Editing a nanobody against an SprT-like domain-containing protein

The target is an SprT-like domain-containing protein: MNSPVETPYGAKVAFIRSRTAWATLFGEKPAEGVYGLCDWSGDTVCVGVFRGGLQTLCHECVHAALFILDGAGVDVTESNGEPLAYLTDFLFGKGRHALWATRACRPA

The starting nanobody, numbered sequentially like the target, is: EVQLVESGGGLVQTGDSLRLSCAASGSTSIPLLSAWFRQAPGKQRELVARVFLDGNTDYADFAKVRFTISRDTAKQTVYLQMSSLRPEDTAVYYCAVIVYADMYWGQGTQVTVSS

Predicted starting complex, target first:
Amino acid sequence: MNSPVETPYGAKVAFIRSRTAWATLFGEKPAEGVYGLCDWSGDTVCVGVFRGGLQTLCHECVHAALFILDGAGVDVTESNGEPLAYLTDFLFGKGRHALWATRACRPA
Amino acid sequence: EVQLVESGGGLVQTGDSLRLSCAASGSTSIPLLSAWFRQAPGKQRELVARVFLDGNTDYADFAKVRFTISRDTAKQTVYLQMSSLRPEDTAVYYCAVIVYADMYWGQGTQVTVSS
Repeated sequence: MNSPVETPYGAKVAFIRSRTAWATLFGEKPAEGVYGLCDWSGDTVCVGVFRGGLQTLCHECVHAALFILDGAGVDVTESNGEPLAYLTDFLFGKGRHALWATRACRPA
Repeated sequence: EVQLVESGGGLVQTGDSLRLSCAASGSTSIPLLSAWFRQAPGKQRELVARVFLDGNTDYADFAKVRFTISRDTAKQTVYLQMSSLRPEDTAVYYCAVIVYADMYWGQGTQVTVSS
């Protein structure tokens, strides 16, 4: 299974591009002015980026990392914040790839 | 490119059962979500059922008793088993999936339930 990103904390992360996909997954369409969202679906943190590009992705990756570390009982202030910094960096790279840099599509 | 093809629709009588199938091609990933929608003439498209990545399912109120969504991940196929069909179930039924950050739709299959 390689659609959601695995994390070392047991949680998974999925990236969502469309408001319609988000509405189908969570039952409510994001308002037109909402740039991004972050929420749990089962054991997966879903990061939605609908507008605002990489700036929005960065913002939502901080939320996703905080959700994951809180669920794992990790104190985000420990080690000068390195768990938060590393997890955010990791998620940002994966999200950029999933949303813009490389199509996650099947060969024809 | 992910493509979805629905099949299994047709003309049936009140009380009959049908199983709709939606075969995905162009993806080996298990979808974050798979769903069936329907659109009756003159009405808005509405959710019928969905199955999440973890296997949990959810249904519209009209479908809870009579319809069952399932999937076969090895065949990349999602099903809708419809039982005790009624004329108000007449609609075009669409499958949809969330894969690779995007939502993909099938072309739809017509289900017509006569009295």

The structures and effects described here are computed predictions that no experiment has verified.

The first candidate makes two edits in the binder's CDR1, L33M and A35N. L33 rests against the target's helical T24 and L25, and A35 grazes T24. Is this variant predicted to strengthen or weaken binding? It is predicted to weaken it sharply. The model cannot place it reliably, so there are no new contacts to inspect. A longer chain at 33 or a polar amide at 35 may fit poorly against the helix.

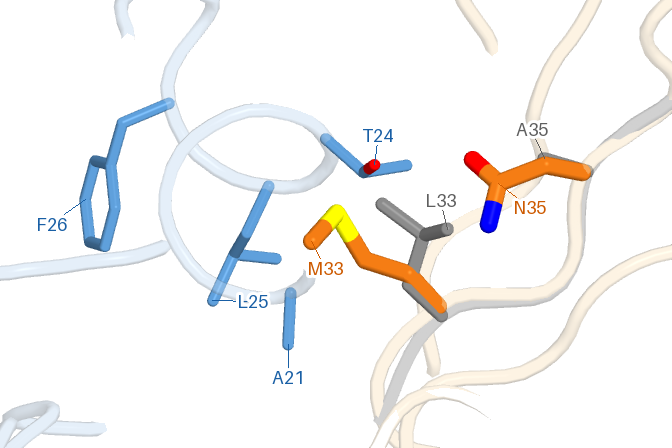
L33M and A35N, laid onto the earlier pose near target A21, T24, L25 and F26, with old side chains gray, new ones orange and target residues blue. Throughout, dashed lines are the polar contacts of just the one model drawn; only those that persist from model to model count as bonds in the text.

Back on the starting design, T28 has no steady contact, while A101 in CDR3 makes a backbone-to-backbone hydrogen bond with target R17. How do T28E and A101W change affinity? They probably lower it a great deal, and no trustworthy complex emerges. Tryptophan may be too bulky so close to the target's backbone, though the added charge at 28 could also matter.

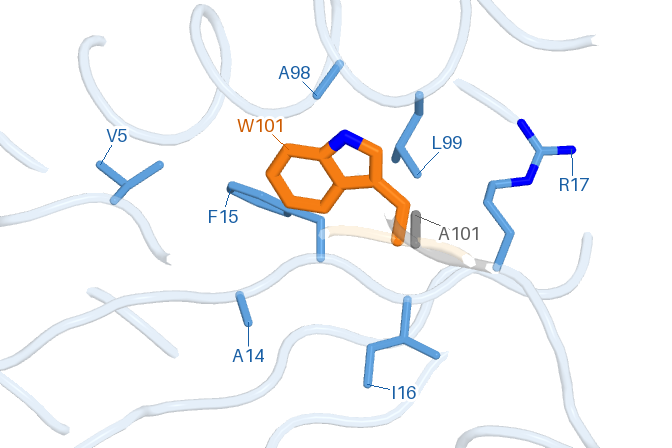
A101W with target F15, I16, R17, A98 and L99.

Suppose L53Y and A101L were introduced, replacing the CDR2 leucine that touches target P4 and the alanine bonded to target R17. What would happen to binding? It would probably weaken severely. Both side chains grow, but with the binder's placement uncertain, this candidate cannot show which causes trouble.

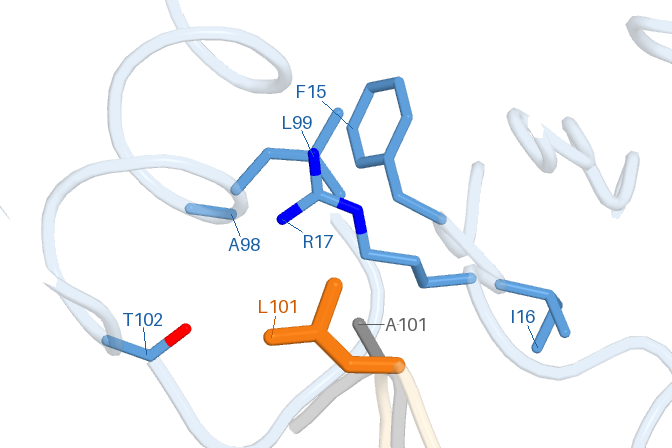
A101L beside target F15, I16, R17, A98 and L99.

The binder's D54 brushes target G42, and its I98 sits against target A21. Does combining D54N with I98A reduce predicted affinity? Yes, heavily, and the model finds no convincing arrangement. Trimming isoleucine to alanine plausibly removes hydrophobic support from the helix, although D54N also takes away a charge.

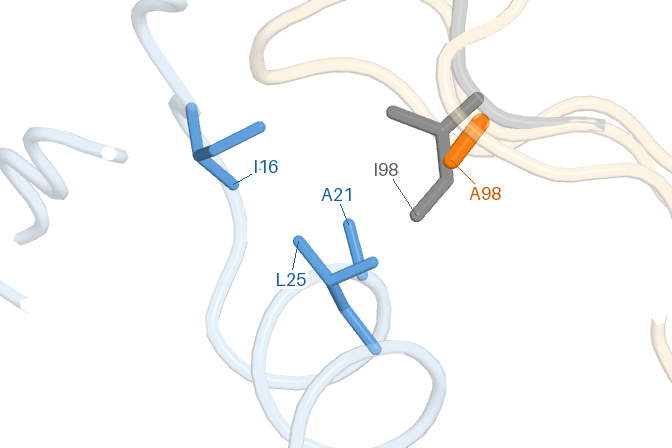
I98A, overlaid on the earlier pose, with target I16, A21 and L25.

Y100 in CDR3 makes only glancing contact with target S3, R17 and A98. Is Y100D predicted to strengthen or weaken binding? It is predicted to strengthen it, and this candidate becomes the current lead. The aspartate lightly touches target M1, N2 and R17. Such faint contacts do not fully explain the gain, but a small acid may suit the polar chain end and nearby arginine better than an aromatic ring.

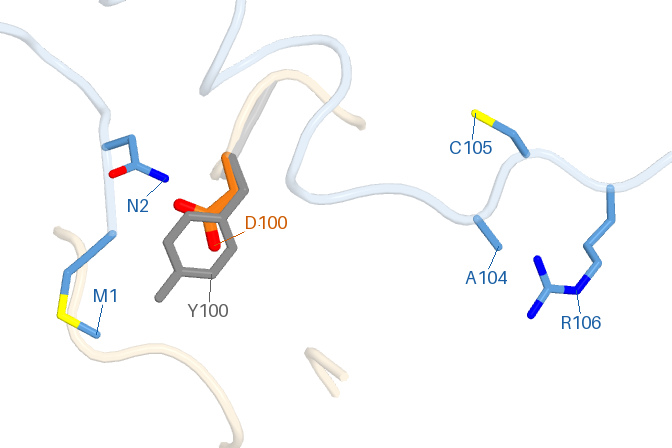
Y100D with target M1, N2, A104, C105 and R106.

With D100 in place, the next edits are I98L and M103Y. The binder's I98 meets target A21, and its M103 lies across target T20, A21 and T24. How does the pair change affinity? It probably lowers it drastically, leaving no dependable pose. The helix may be sensitive to shape: leucine branches differently from isoleucine, and tyrosine is broader and stiffer than methionine.

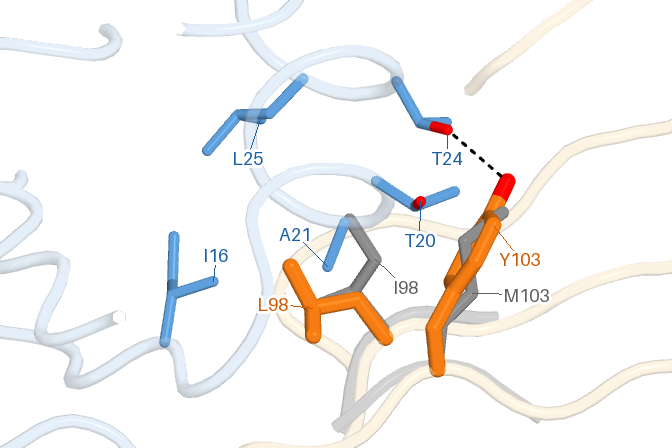
M103Y and I98L facing target I16, T20, A21, T24 and L25.

In CDR1, S29 skims target M1, N2 and S3, while L33 contacts target T24 and L25. If S29N and L33V were introduced, what would happen to binding? It would probably be much weaker. N29 gains a hydrogen bond to target S3, and V33 keeps L25 but lets go of T24. Elsewhere, the binder's I98 picks up target T24 and its L32 loses target C46. These exchanges do not readily account for so large a drop.

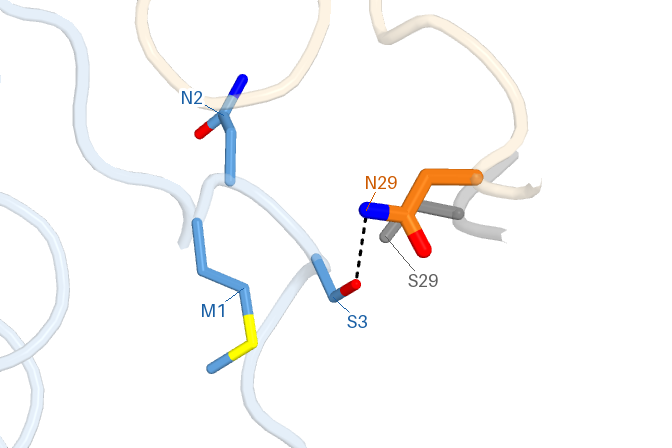
S29N next to target M1, N2 and S3.

Does A101L by itself, replacing the alanine whose backbone bonds to target R17, reduce predicted affinity? No, it leaves it about the same, and the current lead stays. L101 keeps that bond and nestles among target N2, F15, R17, A98 and L99. The binder's I98 and D102 also gain contacts, but its L32 loses target L25 and C46, and its L53 loses P4, so gains and losses may cancel. In hindsight, L53Y looks the likelier problem in the earlier pairing, though that design lacked D100.

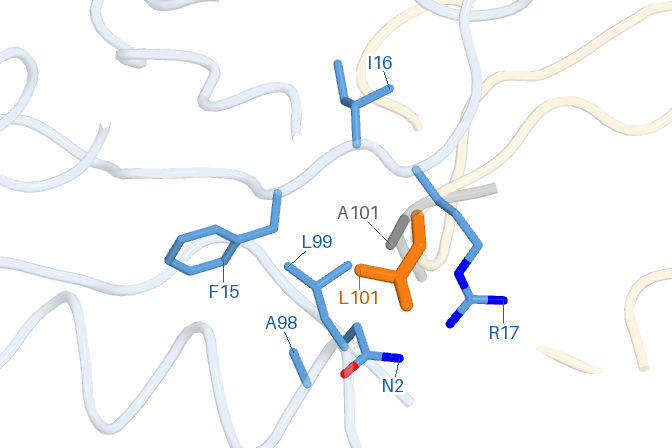
A101L among target N2, F15, I16, R17, A98 and L99.

The next candidate carries A101P and M103L, changing both the alanine at target R17 and the methionine spanning target T20, A21 and T24. Is it predicted to strengthen or weaken binding? It is predicted to strengthen it, and both edits join the current lead. P101 preserves the backbone bond and fits against target I16, R17 and L99, while L103 holds T20 and A21. The binder's D100 now hydrogen-bonds to the backbone of target F15, and its I98 reaches target L25. Proline may steady the loop, but the credit belongs to the pair.

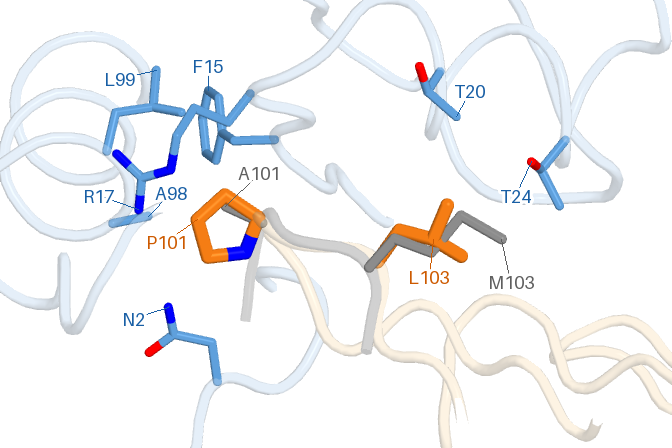
A101P and M103L with target F15, R17, T20, T24, A98 and L99.

The binder's R50 hydrogen-bonds to the backbone of target T24 and L25, and its D102 forms a salt bridge with target R17. How do R50Y and D102T change affinity? They probably cut it steeply, and the model no longer settles on a complex. Threonine cannot make the salt bridge, and tyrosine is a poor substitute for arginine's several hydrogen-bond donors, so two polar anchors may go at once.

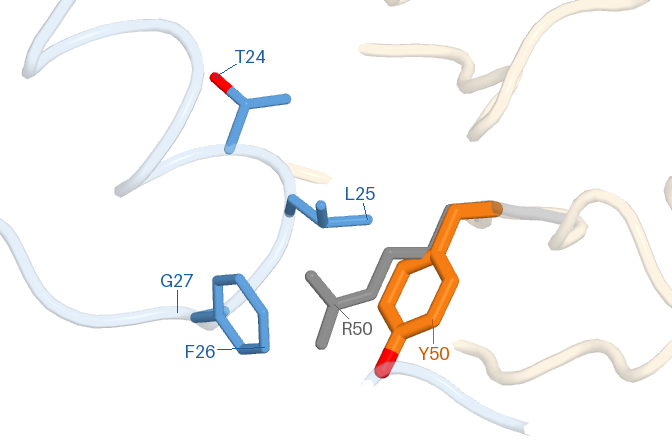
R50Y, superimposed on the earlier pose, by target T24, L25, F26 and G27.

Suppose the current lead took L32F and D54T, where L32 lies against target A14 and L25 and D54 just reaches target G42. What would happen to binding? It would probably fall off badly. No reliable structure shows why, although a rigid ring might sit awkwardly in the space leucine fills.

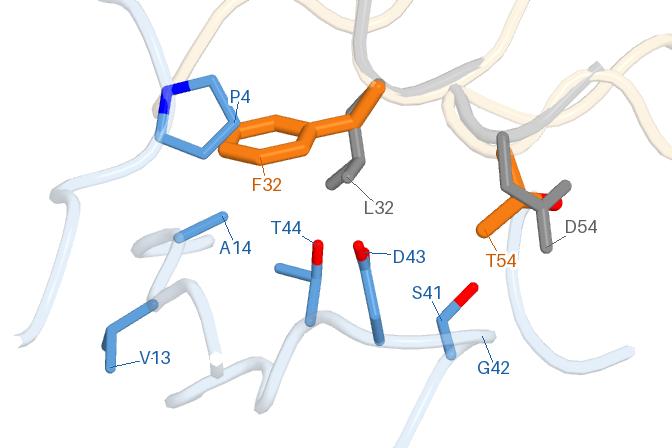
L32F and D54T, placed on the earlier pose, with target P4, A14, S41, G42, D43 and T44.

The binder's G26 has only a faint contact with target M1, while R50 bonds to the backbone of target T24 and L25. Does G26V with R50Q reduce predicted affinity? Yes, by a wide margin, and the binding geometry becomes uncertain. Glutamine can donate hydrogen bonds but lacks arginine's reach and charge. Losing glycine's flexibility could also strain CDR1.

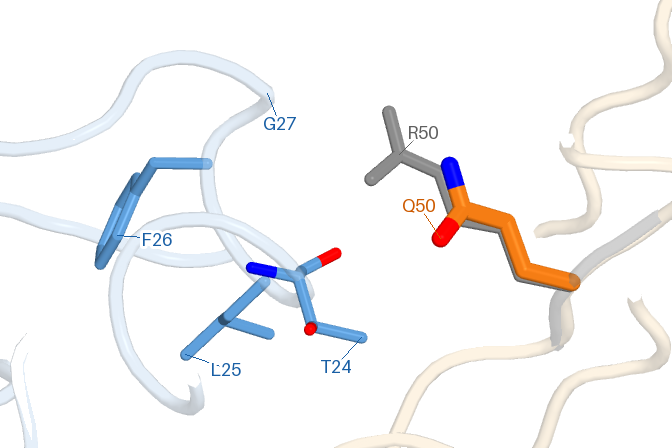
R50Q, set on the earlier pose, near target T24, L25, F26 and G27.

R50S and D102Q again replace the arginine at the target's helix and the aspartate paired with target R17. Is this variant predicted to strengthen or weaken binding? It is predicted to weaken it greatly, with no credible placement. Serine is probably too short to reach the helix backbone, and glutamine is uncharged. All three replacements of R50 fare badly, which suggests it matters, though each comes with a second edit.

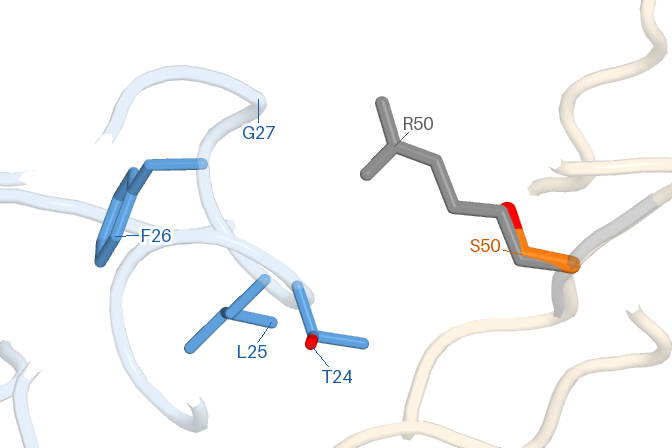
R50S, mapped onto the earlier pose, alongside target T24, L25, F26 and G27.

The binder's L33 touches target T24 and L25, and its P101 touches target I16, R17 and L99. How do L33V and P101V change affinity? They probably raise it, and the current lead adopts both. V33 retains L25, while V101 keeps the R17 backbone bond and contacts target F15, R17, A98 and L99. The binder's D100 now hydrogen-bonds to the backbone of target N2 and S3, and its S29 settles against M1. A few contacts disappear, including the binder's L53 with target P4.

A compact hydrophobic residue at 101 may fill its niche while letting D100 engage the target's N-terminus. Neither valine is tested alone, but L33V's presence here casts suspicion on S29N in their earlier pairing.

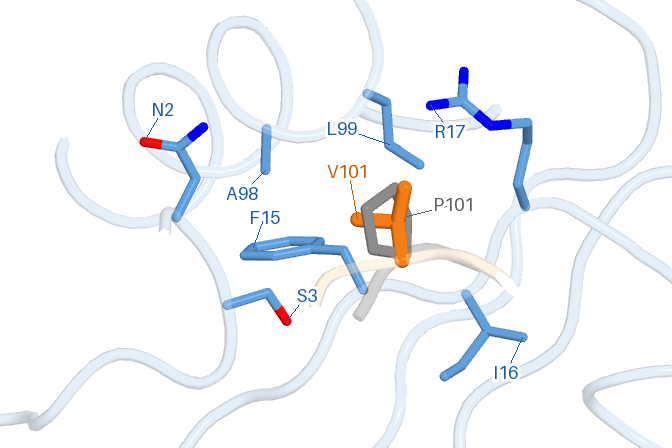
P101V amid target N2, F15, I16, R17, A98 and L99.

The binder's V99 has no consistent contact, while D100 lies against target M1 and N2 and bonds to the N2 and S3 backbone. With V99I and D100W, what would happen to binding? It would probably weaken a lot. I99 grazes target N2. W100 touches target N2 and A98 and bonds to the A98 backbone, but the aspartate's hydrogen bonds vanish, as does the binder's S29 contact with M1. The looser hold on the N-terminus is a plausible cause.

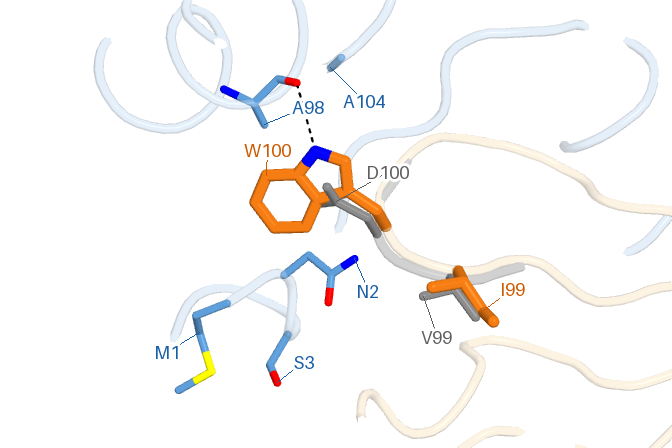
D100W and V99I with target M1, N2, S3, A98 and A104.

Do S29P and I98T, replacing the binder's contacts with target M1 and A21 respectively, reduce predicted affinity? Yes, substantially. P29 still touches M1, and T98 hydrogen-bonds to the A21 backbone. Target T24 gains the binder's V33 but loses its framework residue F37. The new bond may be poor compensation for isoleucine's hydrophobic fit, or proline may distort CDR1.

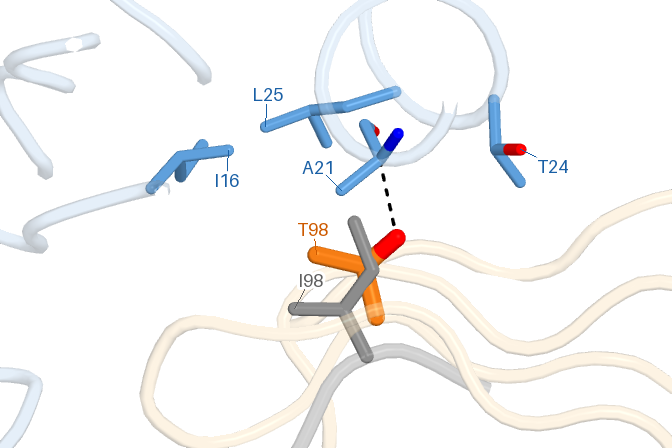
I98T beside target I16, A21, T24 and L25.

D100L alone swaps out the aspartate bonded to the backbone of target N2 and S3. Is it predicted to strengthen or weaken binding? It is predicted to weaken it dramatically. L100 still touches N2, but both hydrogen bonds go and the binder's S29 leaves M1. A new bond from the binder's D102 to target S18 does not make up for it. Leucine is shaped much like aspartate, so polarity is probably what counts, consistent with the poorer showing of tyrosine and tryptophan here.

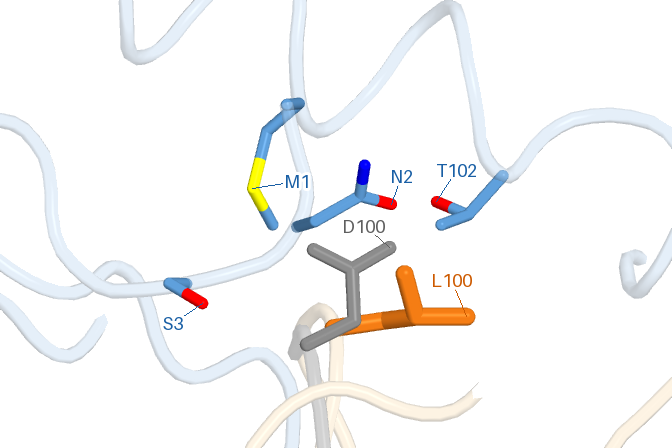
D100L near target M1, N2, S3 and T102.

The binder's S29 rests on target M1, and its L32 on target A14 and L25. How do S29T and L32F change affinity? They probably lower it considerably. T29 keeps M1, and F32 adds target P4, T44 and C46 to leucine's contacts. The binder's D54, however, ends up close to the like-charged target D43. That repulsion may contribute, but the earlier L32F candidate fares badly without D54, so the ring itself may be a poor fit despite touching more.

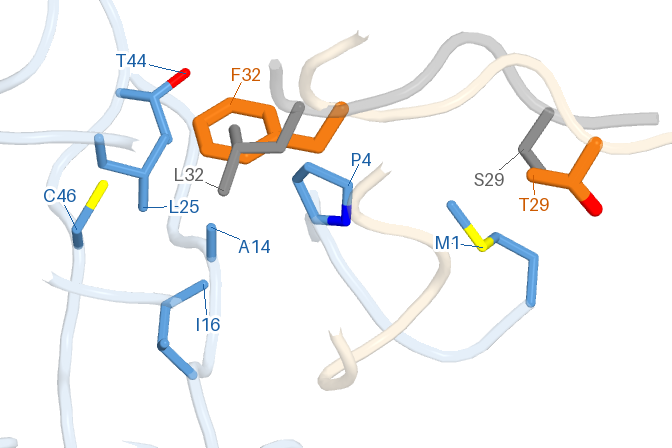
L32F and S29T with target M1, P4, A14, L25, T44 and C46.

Suppose S29N and V33T were introduced, replacing the serine at target M1 and the valine at target L25. What would happen to binding? It would probably be far weaker. Both contacts survive, and the binder's L32 and L53 gain some of their own. N29 hydrogen-bonds to target S3 as the binder's D100 loses its bond there, so the two may compete. Threonine also brings a hydroxyl up to the greasy L25, which could add to the cost.

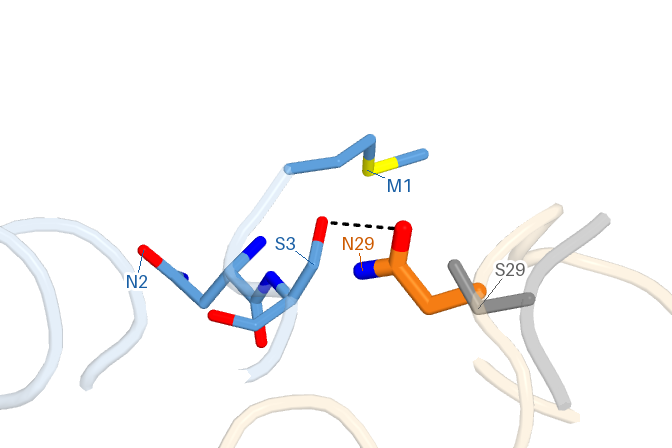
S29N by target M1, N2 and S3.

The best design overall carries L33V, Y100D, A101V and M103L relative to the start. It has a confidently modelled interface and is predicted to bind far better: EVQLVESGGGLVQTGDSLRLSCAASGSTSIPLVSAWFRQAPGKQRELVARVFLDGNTDYADFAKVRFTISRDTAKQTVYLQMSSLRPEDTAVYYCAVIVDVDLYWGQGTQVTVSS

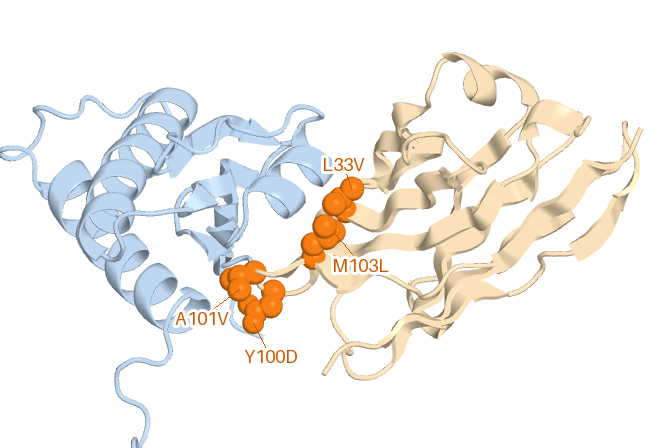
The whole final complex, with the target pale blue, the binder pale orange and side chains that differ from the start as orange spheres.

The predictions favor a binder that covers the target's T20 to L25 helix and neighboring A14 with closely fitting hydrophobic side chains, here L32, V33, F37, F52, I98 and L103. They also favor keeping R50 at the backbone of target T24 and L25, and D102 paired with target R17. Binder position 101 appears to suit a compact nonpolar residue that keeps the backbone bond to R17 and fits among target F15, A98 and L99. At the target's N-terminus, the preference is for serine at binder position 29 and, with the clearest single-edit support, aspartate at 100.

The predictions disfavor aromatic or greasy residues at 100. More tentatively, because these edits come in pairs, they argue against rings at 32, 53, 101 and 103, and against replacing S29, R50, I98 or D102. Extra contacts alone are a poor guide to predicted binding on this target, especially when they come at the cost of an existing polar anchor.